# Nanobody substitutions against a Weeksellaceae adhesin

The target is a putative auto-transporter adhesin head GIN domain-containing protein from Weeksellaceae, possibly a single domain of it. The site lies mostly on β-strands, with a few loop residues.

Target sequence: MDLNSKSPVSNYLDRVEASNNTVTQNRKVSSFEGIDVSHAINVTVSDGNYNGEITVEAPDNIMDRIITEVKNGVLVVKMKGTVNLKNTSIKVNFPHKKLRSFSISGASNVTVIPTQKVEKLAVDLSGASNLKLDAVSNSISVDNSGASSMKISGNVQNLTISVSGASSFVGKDLKAANVTVDCSGASSTTVWAINSLVADSSGASSVRYLDESGLQTKVSTSGMSSVKRINK

Starting nanobody: QLQLVESGGGLVQPGGSLRLSCEASGFSSIFASMGWYRQAPGKQRELVAYIDSFGDTNYADSVKGRFTISRDNAKNTVYLQMNSLRPEDTAIYYCAKLRAGINYGRPDYWGKGTPVTVSS

Folding the sequences together gives this model.
């Protein structure tokens, strides 16, 4: 961290208020199989194969602060400096059907319209971020923390979930053969487990599960937590 | 509170071996991507190895074939087995919890480090 290049006095050097004039910019970026979105950026992944371009929509005076670059196969979407968006928003759009990793933080929202069919899917939400995703996968790994919220639908063989802080995972429409859940803090998790469920709930957290006949469960609770079966 | 505590560092002769341990608390490390980094004096911190949430491992070219990262789920602990140590492996070694990623995630949380010195 280079502390000598930045002053903590940012109210006249780094701060900017967003204009009311929204513009659109197309950017050429190389191929990627994951995204890393931070700050307060809204990403929509549309149907279609990635075609080498992304679309950024933002107030004209902050467009140059929006970074979109690929590092190690991951599209990094972030913002430089401090921006007061007021009533405006930053939007990024691109087609993609083969995203295998999602890292989402800050106050960012990601909606993935087409079903992602991948062998392994890794999802990490933190801050006050949100993700909606349909997936068909052999393995899904989820780390959901802060005050973040995630909804995943589809089918998976092996689902592994860590939910903490005041975050929420909603997987009642995600048909999962084998589920492992670690739920802590004041968080909540809903899952649909077919063959096996290993659930560990602590603090003031809640795990709710839908099941099928023959589900094998191993449940551990501590604190003021719960693990409860629910009906569809 | 999330916490990472490294141990197992020390002084070793060239060609020797050490096993570093990183005990995690406040989260289950089997659901996370975990990594080992090192920082030699006057150098930037660099990735040495990581194990992702699926159990797949990756190594820096400089340590391939000599270092092995592994995980013991029962102890919530990540290990770095370091064999055939060289003086250039001298550094403070840090355990880190990583964000998700295809190649490797970004470090989210760091341990306080454990020093390793390789000298005759």
């Amino acid at each position: 961290m280079d502390l000598n290049s930045k002053s903590p006095v940012s109210n006249y050097l780094d701060r900017v208020e967003a204009s009311n004039n929204t513009v659109t910019q197309n950017r050429k970026v190389s191929s990627f199989e994951g995204i890393d979105v931070s700050h307060a950026i809204n990403v929509t992944v549309s149907d279609g194969n990635y075609n080498g371009e992304i679309t950024v929509e933002a107030p004209d005076n902050i467009m140059d602060r929006i970074i979109t670059e690929v590092k190690n196969g991951v599209l990094v979407v972030k913002m430089k400096g401090t921006v007061n968006l007021k009533n405006t928003s930053i939007k990024v759009n691109f087609p993609h059907k083969k995203l295998r990793s999602f890292s989402i933080s800050g106050a960012s929202n990601v909606t993935v319209i087409p079903t992602q069919k991948v062998e392994k899917l890794a999802v990490d939400l933190s801050g006050a971020s949100n993700l909606k995703l349909d997936a068909v996968s052999n393995s899904i790994s989820v780390d959901n923390s802060g005050a973040s919220s995630m909804k995943i639908s589809g089918n998976v063989q092996n689902l592994t979930i860590s939910v903490s802080g005041a975050s929420s995972f909603v997987g009642k429409d995600l048909k999962a053969a084998n589920v492992t859940v670690d739920c802590s803090g004041a968080s909540s998790t809903t899952v649909w487990a077919i063959n096996s469920l290993v659930a560990d709930s602590s603090g003031a957290s809640s795990v709710r599960y839908l099941d099928e006949s023959g589900l094998q469960t191993k449940v551990s609770t501590s604190g003021m937590s719960s693990v409860k079966r629910i009906n569809k | 509170q999330l916490q990472l505590v490294e141990s197992g560092g020390g002084l070793v002769q060239p060609g020797g071996s050490l096993r570093l341990s990183c005990e995690a608390s406040g989260f289950s490390s089997i659901f996370a991507s975990m990594g080992w980094y090192r920082q030699a004096p006057g150098k930037q911190r660099e990735l040495v190895a990581y194990i992702d949430s699926f159990g797949d491992t990756n190594y820096a070219d400089s340590v391939k074939g000599r270092f092995t990262i592994s995980r013991d789920n029962a102890k919530n602990t990540v290990y770095l087995q370091m064999n055939s140590l060289r003086p250039e492996d001298t550094a403070i070694y840090y355990c880190a919890k990583l964000r998700a990623g295809i190649n490797y995630g970004r470090p989210d949380y760091w341990g306080k480090g454990t020093p390793v010195t390789v000298s005759s």

All structures and binding outcomes here are computed predictions, not measurements. Residues belong to the nanobody unless marked as the target's.

## Variant 1

Q: The starting design has no reliable placement on the target. What follows from changing isoleucine 102 to leucine and asparagine 103 to leucine in CDR3?

A: Predicted affinity increases greatly, and both substitutions are kept. A defined pose emerges, with Leu103 against target Val74, Arg100 and Ser101, and Leu102 grazing that serine. Nonpolar packing may help settle the loop.

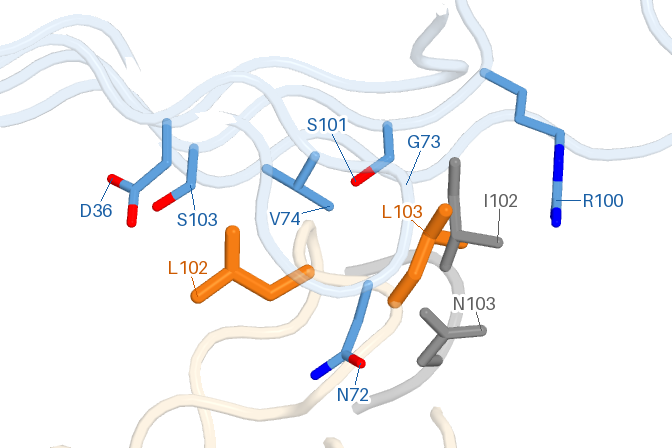
Leucines 102 and 103 near target Val74, Arg100 and Ser101, with old side chains gray, new ones orange and target residues blue. In every panel, a dashed line is a polar contact in that particular model; only those that persist from model to model count as bonds in the text.

## Variant 2

Q: What about phenylalanine 54 to histidine in CDR2, with arginine 99 to lysine in CDR3?

A: The predicted effect is strongly negative, and the pose becomes uncertain. Phe54 lay across target residues 120–122 and 139–141, while Arg99 formed hydrogen bonds and a salt bridge to target Asp124. Histidine is more polar and lysine offers fewer hydrogen bonds, so either could be responsible.

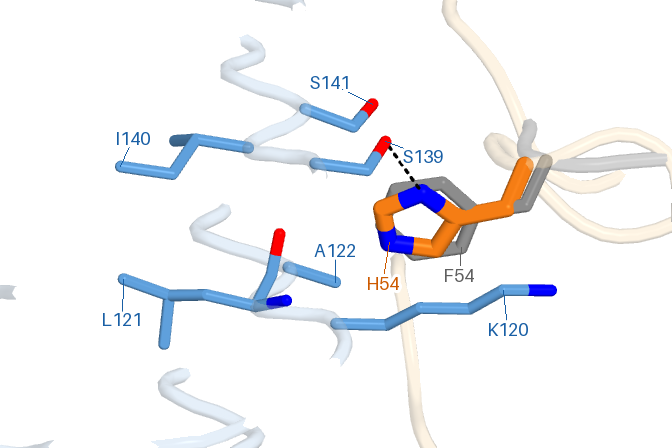
Phenylalanine 54 to histidine beside target Lys120, Leu121 and Ser141.

## Variant 3

Q: How do alanine 100 to leucine and leucine 103 to serine fare in CDR3?

A: They are predicted to improve binding and carry forward. Leu100 retains a backbone hydrogen bond to target Asp124 and adds packing there and against target Ser141, Val142 and Asp143. This probably outweighs the packing lost at position 103, especially as Leu102 now reaches target Val74.

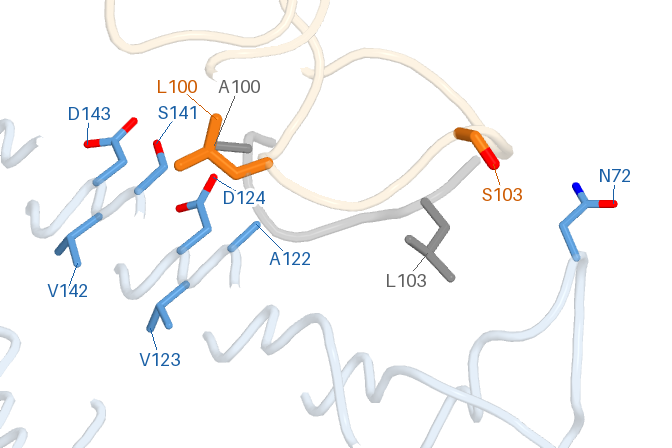
Alanine 100 to leucine and leucine 103 to serine, with target Asn72, Asp124 and Val142.

## Variant 4

Q: What happens with phenylalanine 54 to lysine and, in CDR3, tyrosine 104 to threonine?

A: Predicted affinity decreases sharply, leaving no dependable pose. Tyr104 hydrogen-bonded to target Asp36 and rested against target Lys71, Asn72 and Val74. Two rings disappear together, and Lys54 might also be repelled by target Lys120.

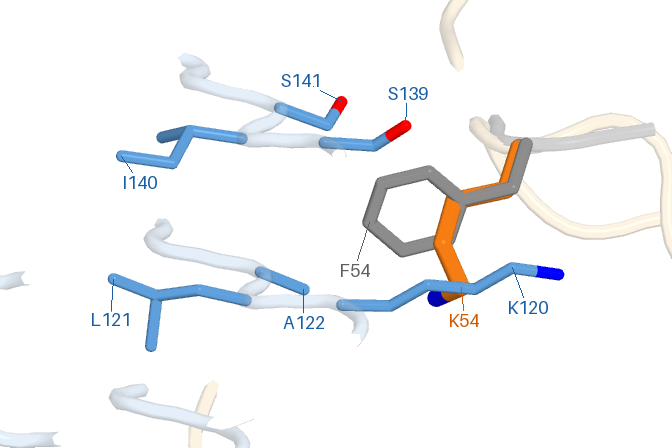
Phenylalanine 54 to lysine, overlaid on the earlier pose near target Lys120 and Ser141.

## Variant 5

Q: And aspartate 56 to tyrosine in CDR2, with tyrosine 104 to leucine?

A: This pair is predicted to impair binding severely, and placement is again unreliable. Losing Asp56's salt bridge to target Lys120 is a plausible cause, though inseparable from the loss of Tyr104's contacts.

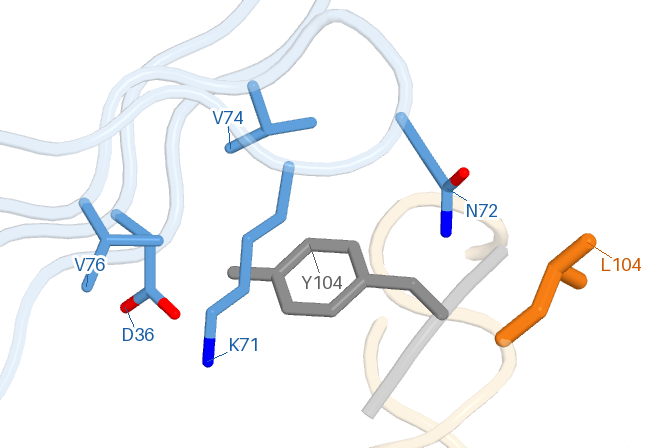
Tyrosine 104 to leucine, overlaid on the earlier pose near target Asp36, Lys71 and Val74.

## Variant 6

Q: What comes of serine 28 to threonine in CDR1, plus serine 53 to valine and asparagine 58 to aspartate in CDR2?

A: Predicted affinity decreases. Val53 trades a hydrogen bond to target Ser141 for packing, while positions 28 and 58 make little or no contact. Arg99 also loses hydrogen bonds to the target backbone, which may contribute.

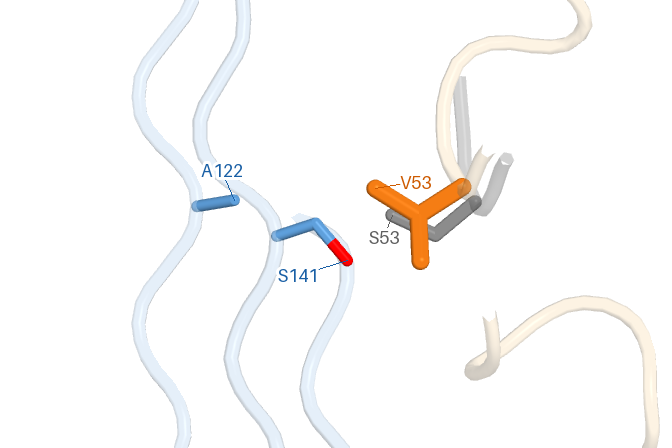
Serine 53 to valine beside target Ala122 and Ser141.

## Variant 7

Q: How does alanine 32 to arginine in CDR1 combine with serine 103 to leucine and tyrosine 104 to isoleucine?

A: The predicted effect is positive, making this the best design so far. In a shifted pose, Arg32 reaches target Asp143, and Leu103 lies against target Glu33, Val74 and Ser101. Ile104 cannot keep tyrosine's hydrogen bond to target Asp36, but Arg99 now forms a salt bridge there, perhaps compensating.

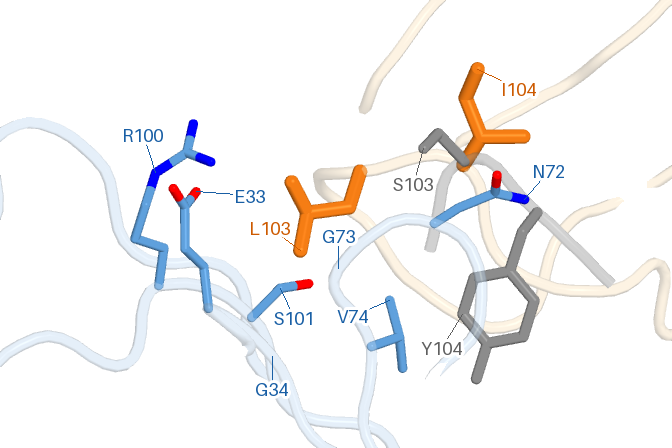
Serine 103 to leucine and tyrosine 104 to isoleucine near target Glu33, Asn72 and Val74, with the old binder overlaid on the new pose.

## Variant 8

Q: What about serine 53 to proline, arginine 99 to leucine and leucine 100 to alanine?

A: Predicted affinity decreases greatly. Leu99 cannot reproduce the salt bridge to target Asp36 or the hydrogen bonds to target Ser103 and Ser105. Ala100 gives up packing around target Val74, and proline may additionally strain CDR2.

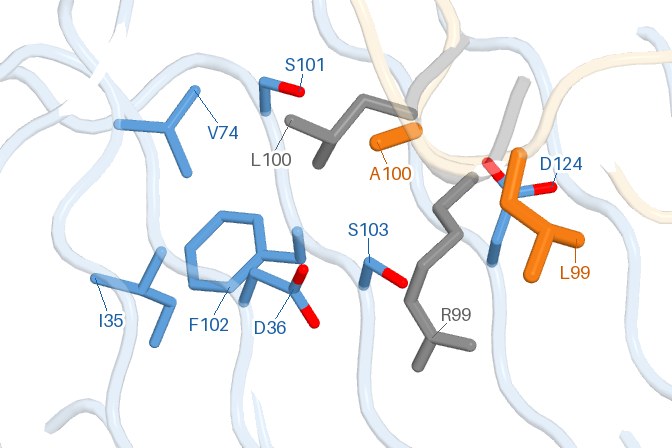
Arginine 99 to leucine and leucine 100 to alanine, with target Asp36, Val74 and Ser103.

## Variant 9

Q: How do arginine 99 to lysine and leucine 100 to tryptophan compare with the best design so far?

A: They are predicted to impair binding markedly. Lys99 keeps the salt bridge to target Asp36 but loses the hydrogen bonds to the target serines, so charge alone may not suffice. Bulky Trp100 reaches target Asp36, Lys71 and Val76, possibly displacing the loop, since Leu102 loses its backbone hydrogen bond to target Ser101.

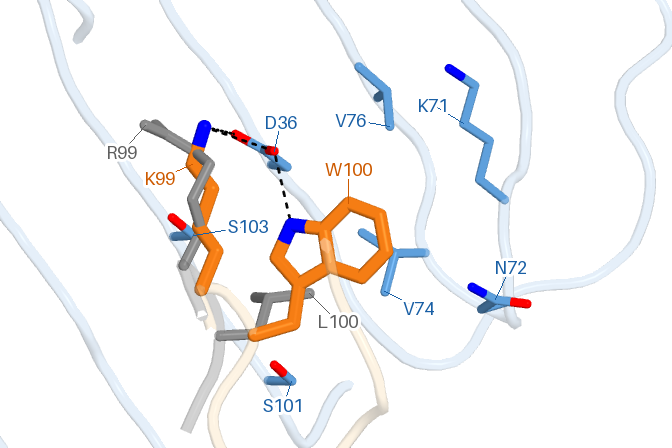
Arginine 99 to lysine and leucine 100 to tryptophan, with target Asp36, Lys71 and Val76.

## Variant 10

Q: What follows from arginine 32 to leucine and leucine 100 to glycine?

A: The predicted effect is strongly negative. Leu32 loses touch with target Asp143, and glycine has no side chain to cover target Val74. The pose shifts and Arg99 switches from target Asp36 to target Asp124, suggesting that Leu100 helps position the loop.

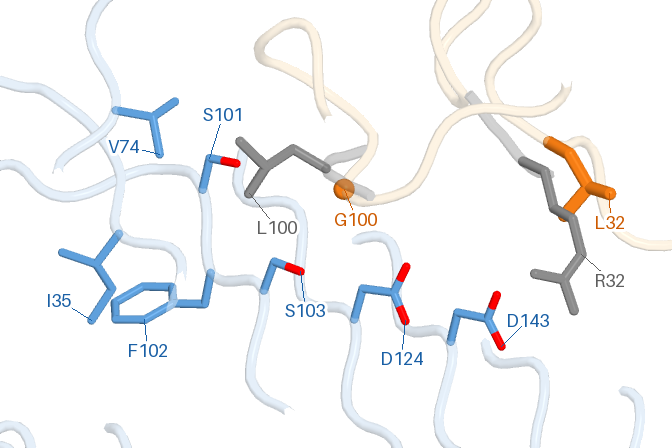
Arginine 32 to leucine and leucine 100 to glycine, with target Val74, Asp124 and Asp143.

## Variant 11

Q: What do serine 28 to threonine and serine 29 to phenylalanine do in CDR1?

A: Predicted affinity decreases steeply, and no trustworthy pose remains. Ser28 only brushed target Ser162 and Asp182, and Ser29 had no stable partner, so the contacts do not explain this result.

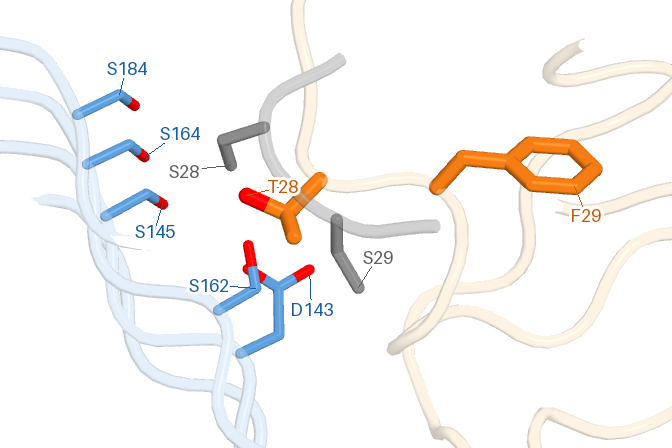
Serine 28 to threonine and serine 29 to phenylalanine, overlaid on the earlier pose near target Ser162 and Ser164.

## Variant 12

Q: And leucine 102 to aspartate with leucine 103 to isoleucine?

A: The variant is predicted to impair binding greatly. Leu102 lay against target Arg100 and Lys120, but in the shifted pose Asp102 sits near target Asp36, where repulsion is likely. Ile103 loses leucine's packing and merely grazes target Asn72.

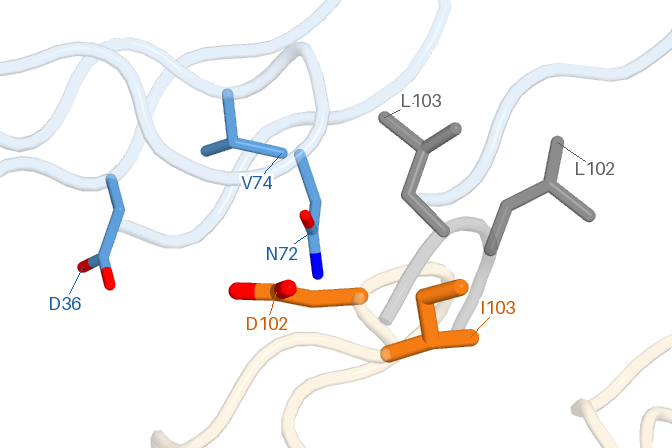
Leucine 102 to aspartate and leucine 103 to isoleucine near target Asp36 and Asn72, with the old binder overlaid on the new pose.

## Variant 13

Q: How does phenylalanine 31 to tyrosine in CDR1 fare alongside arginine 99 to tyrosine?

A: There is a large negative predicted effect. Tyr31 gains contact with target Thr160, Ser162 and Asp182, but Tyr99 only rests on target Ser103. Losing arginine's salt bridge and hydrogen bonds probably dominates.

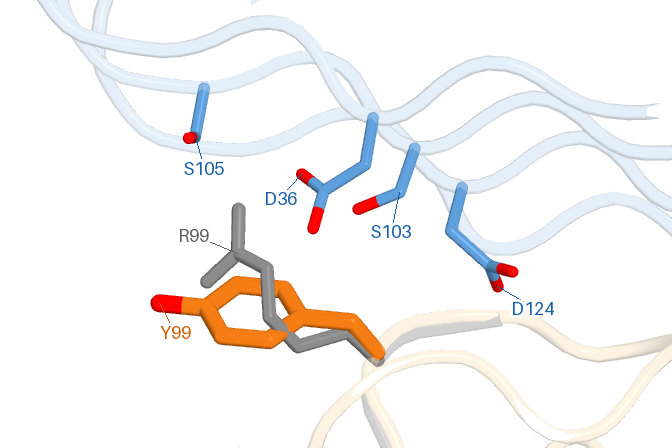
Arginine 99 to tyrosine beside target Asp36, Ser103 and Ser105.

## Variant 14

Q: What results from leucine 102 to valine and arginine 106 to threonine in CDR3?

A: Predicted affinity decreases sharply. The shorter Val102 still touches target Arg100 but loses target Lys120 and the backbone hydrogen bond to target Ser101. Thr106 forfeits a salt bridge to target Asp36. Either loss could matter.

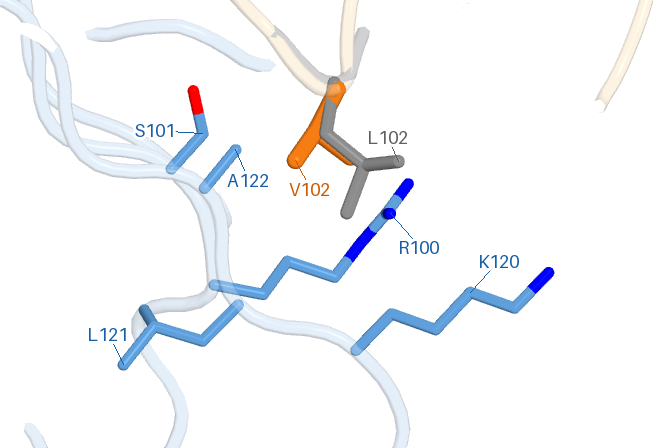
Leucine 102 to valine beside target Arg100, Ser101 and Lys120.

## Variant 15

Q: What about serine 29 to histidine with leucine 100 to glutamate?

A: The predicted effect is negative, although His29 gains a hydrogen bond to target Asp200. The pose shifts, placing Glu100 against target Asp124 and Asp143, presumably poor neighbours for another acid. Arg99 also loses its salt bridge to target Asp36.

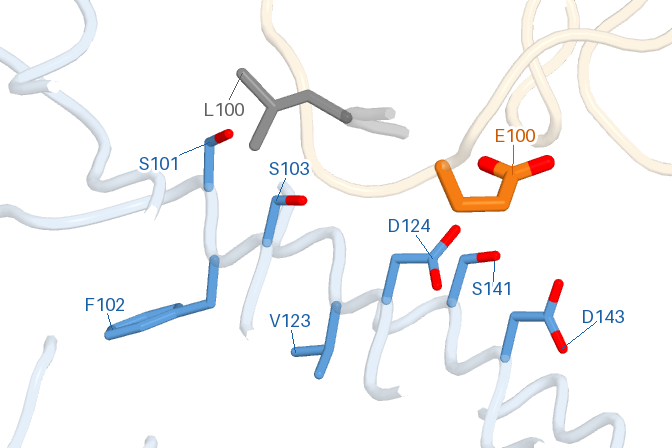
Leucine 100 to glutamate beside target Asp124 and Asp143.

## Variant 16

Q: What happens with serine 28 to leucine and leucine 102 to tryptophan?

A: Together they are predicted to impair binding severely. Leu28 meets target Asp182, but Trp102 retains only target Arg100. The large ring may unseat CDR3, as Arg99 loses its bridge to target Asp36 and Leu100 leaves target Val74.

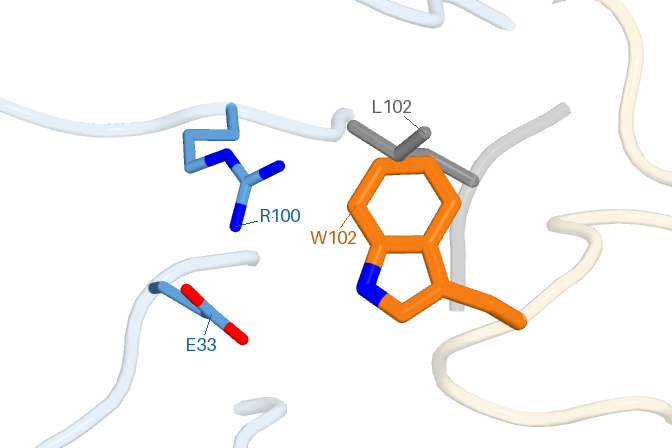
Leucine 102 to tryptophan near target Glu33 and Arg100, with the old binder overlaid on the new pose.

## Variant 17

Q: How do serine 53 to valine and asparagine 58 to aspartate fare in the best design so far?

A: Predicted affinity increases, and both are kept. Val53 sits against target Ser141, which serine only brushed, while Asp58 has no stable partner. Ile104 gains a backbone hydrogen bond to target Asn72, and Arg106 reaches target Val76. The contrast with variant 6 may reflect the absence of Thr28, or a pose in which Ser53 has no hydrogen bond to lose.

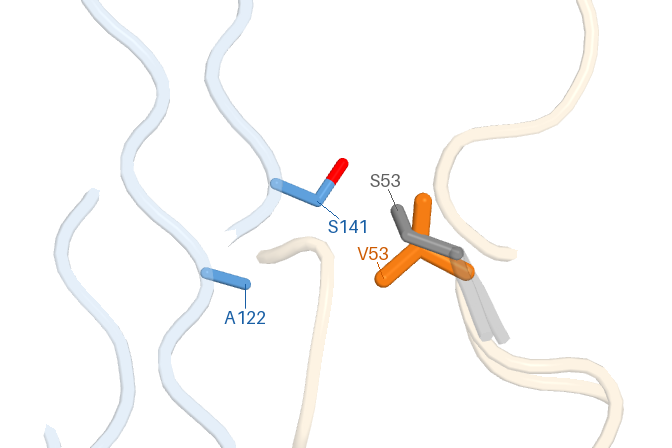
Serine 53 to valine beside target Ala122 and Ser141.

## What this target wants

Variant 17 is the best overall, with far higher predicted affinity than the start.

Final sequence: QLQLVESGGGLVQPGGSLRLSCEASGFSSIFRSMGWYRQAPGKQRELVAYIDVFGDTDYADSVKGRFTISRDNAKNTVYLQMNSLRPEDTAIYYCAKLRLGLLIGRPDYWGKGTPVTVSS

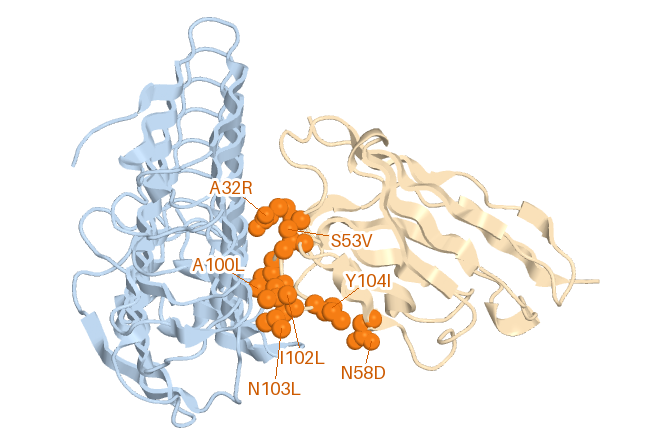
The final complex, with the target pale blue, the binder pale orange and side chains that differ from the start as orange spheres.

The predictions favor an interface led by CDR3, though grouped substitutions leave individual contributions uncertain. Arginines at 99 and 106 pair with target Asp36. Leucines at 100 and 103 cover the area around target Val74 and Ser101, while Leu102 meets target Lys120 and Ala122 and hydrogen-bonds through its backbone.

In CDR2, they favor aromatic Phe54 across the strands, acidic Asp56 opposite target Lys120 and, in this pose, compact Val53 against target Ser141. In CDR1, Arg32 supplies a salt bridge to target Asp124.

They disfavor variants that replace Arg99, even with lysine, put polar residues at 54, or swap Leu100 or Leu102 for smaller, bulkier or acidic side chains.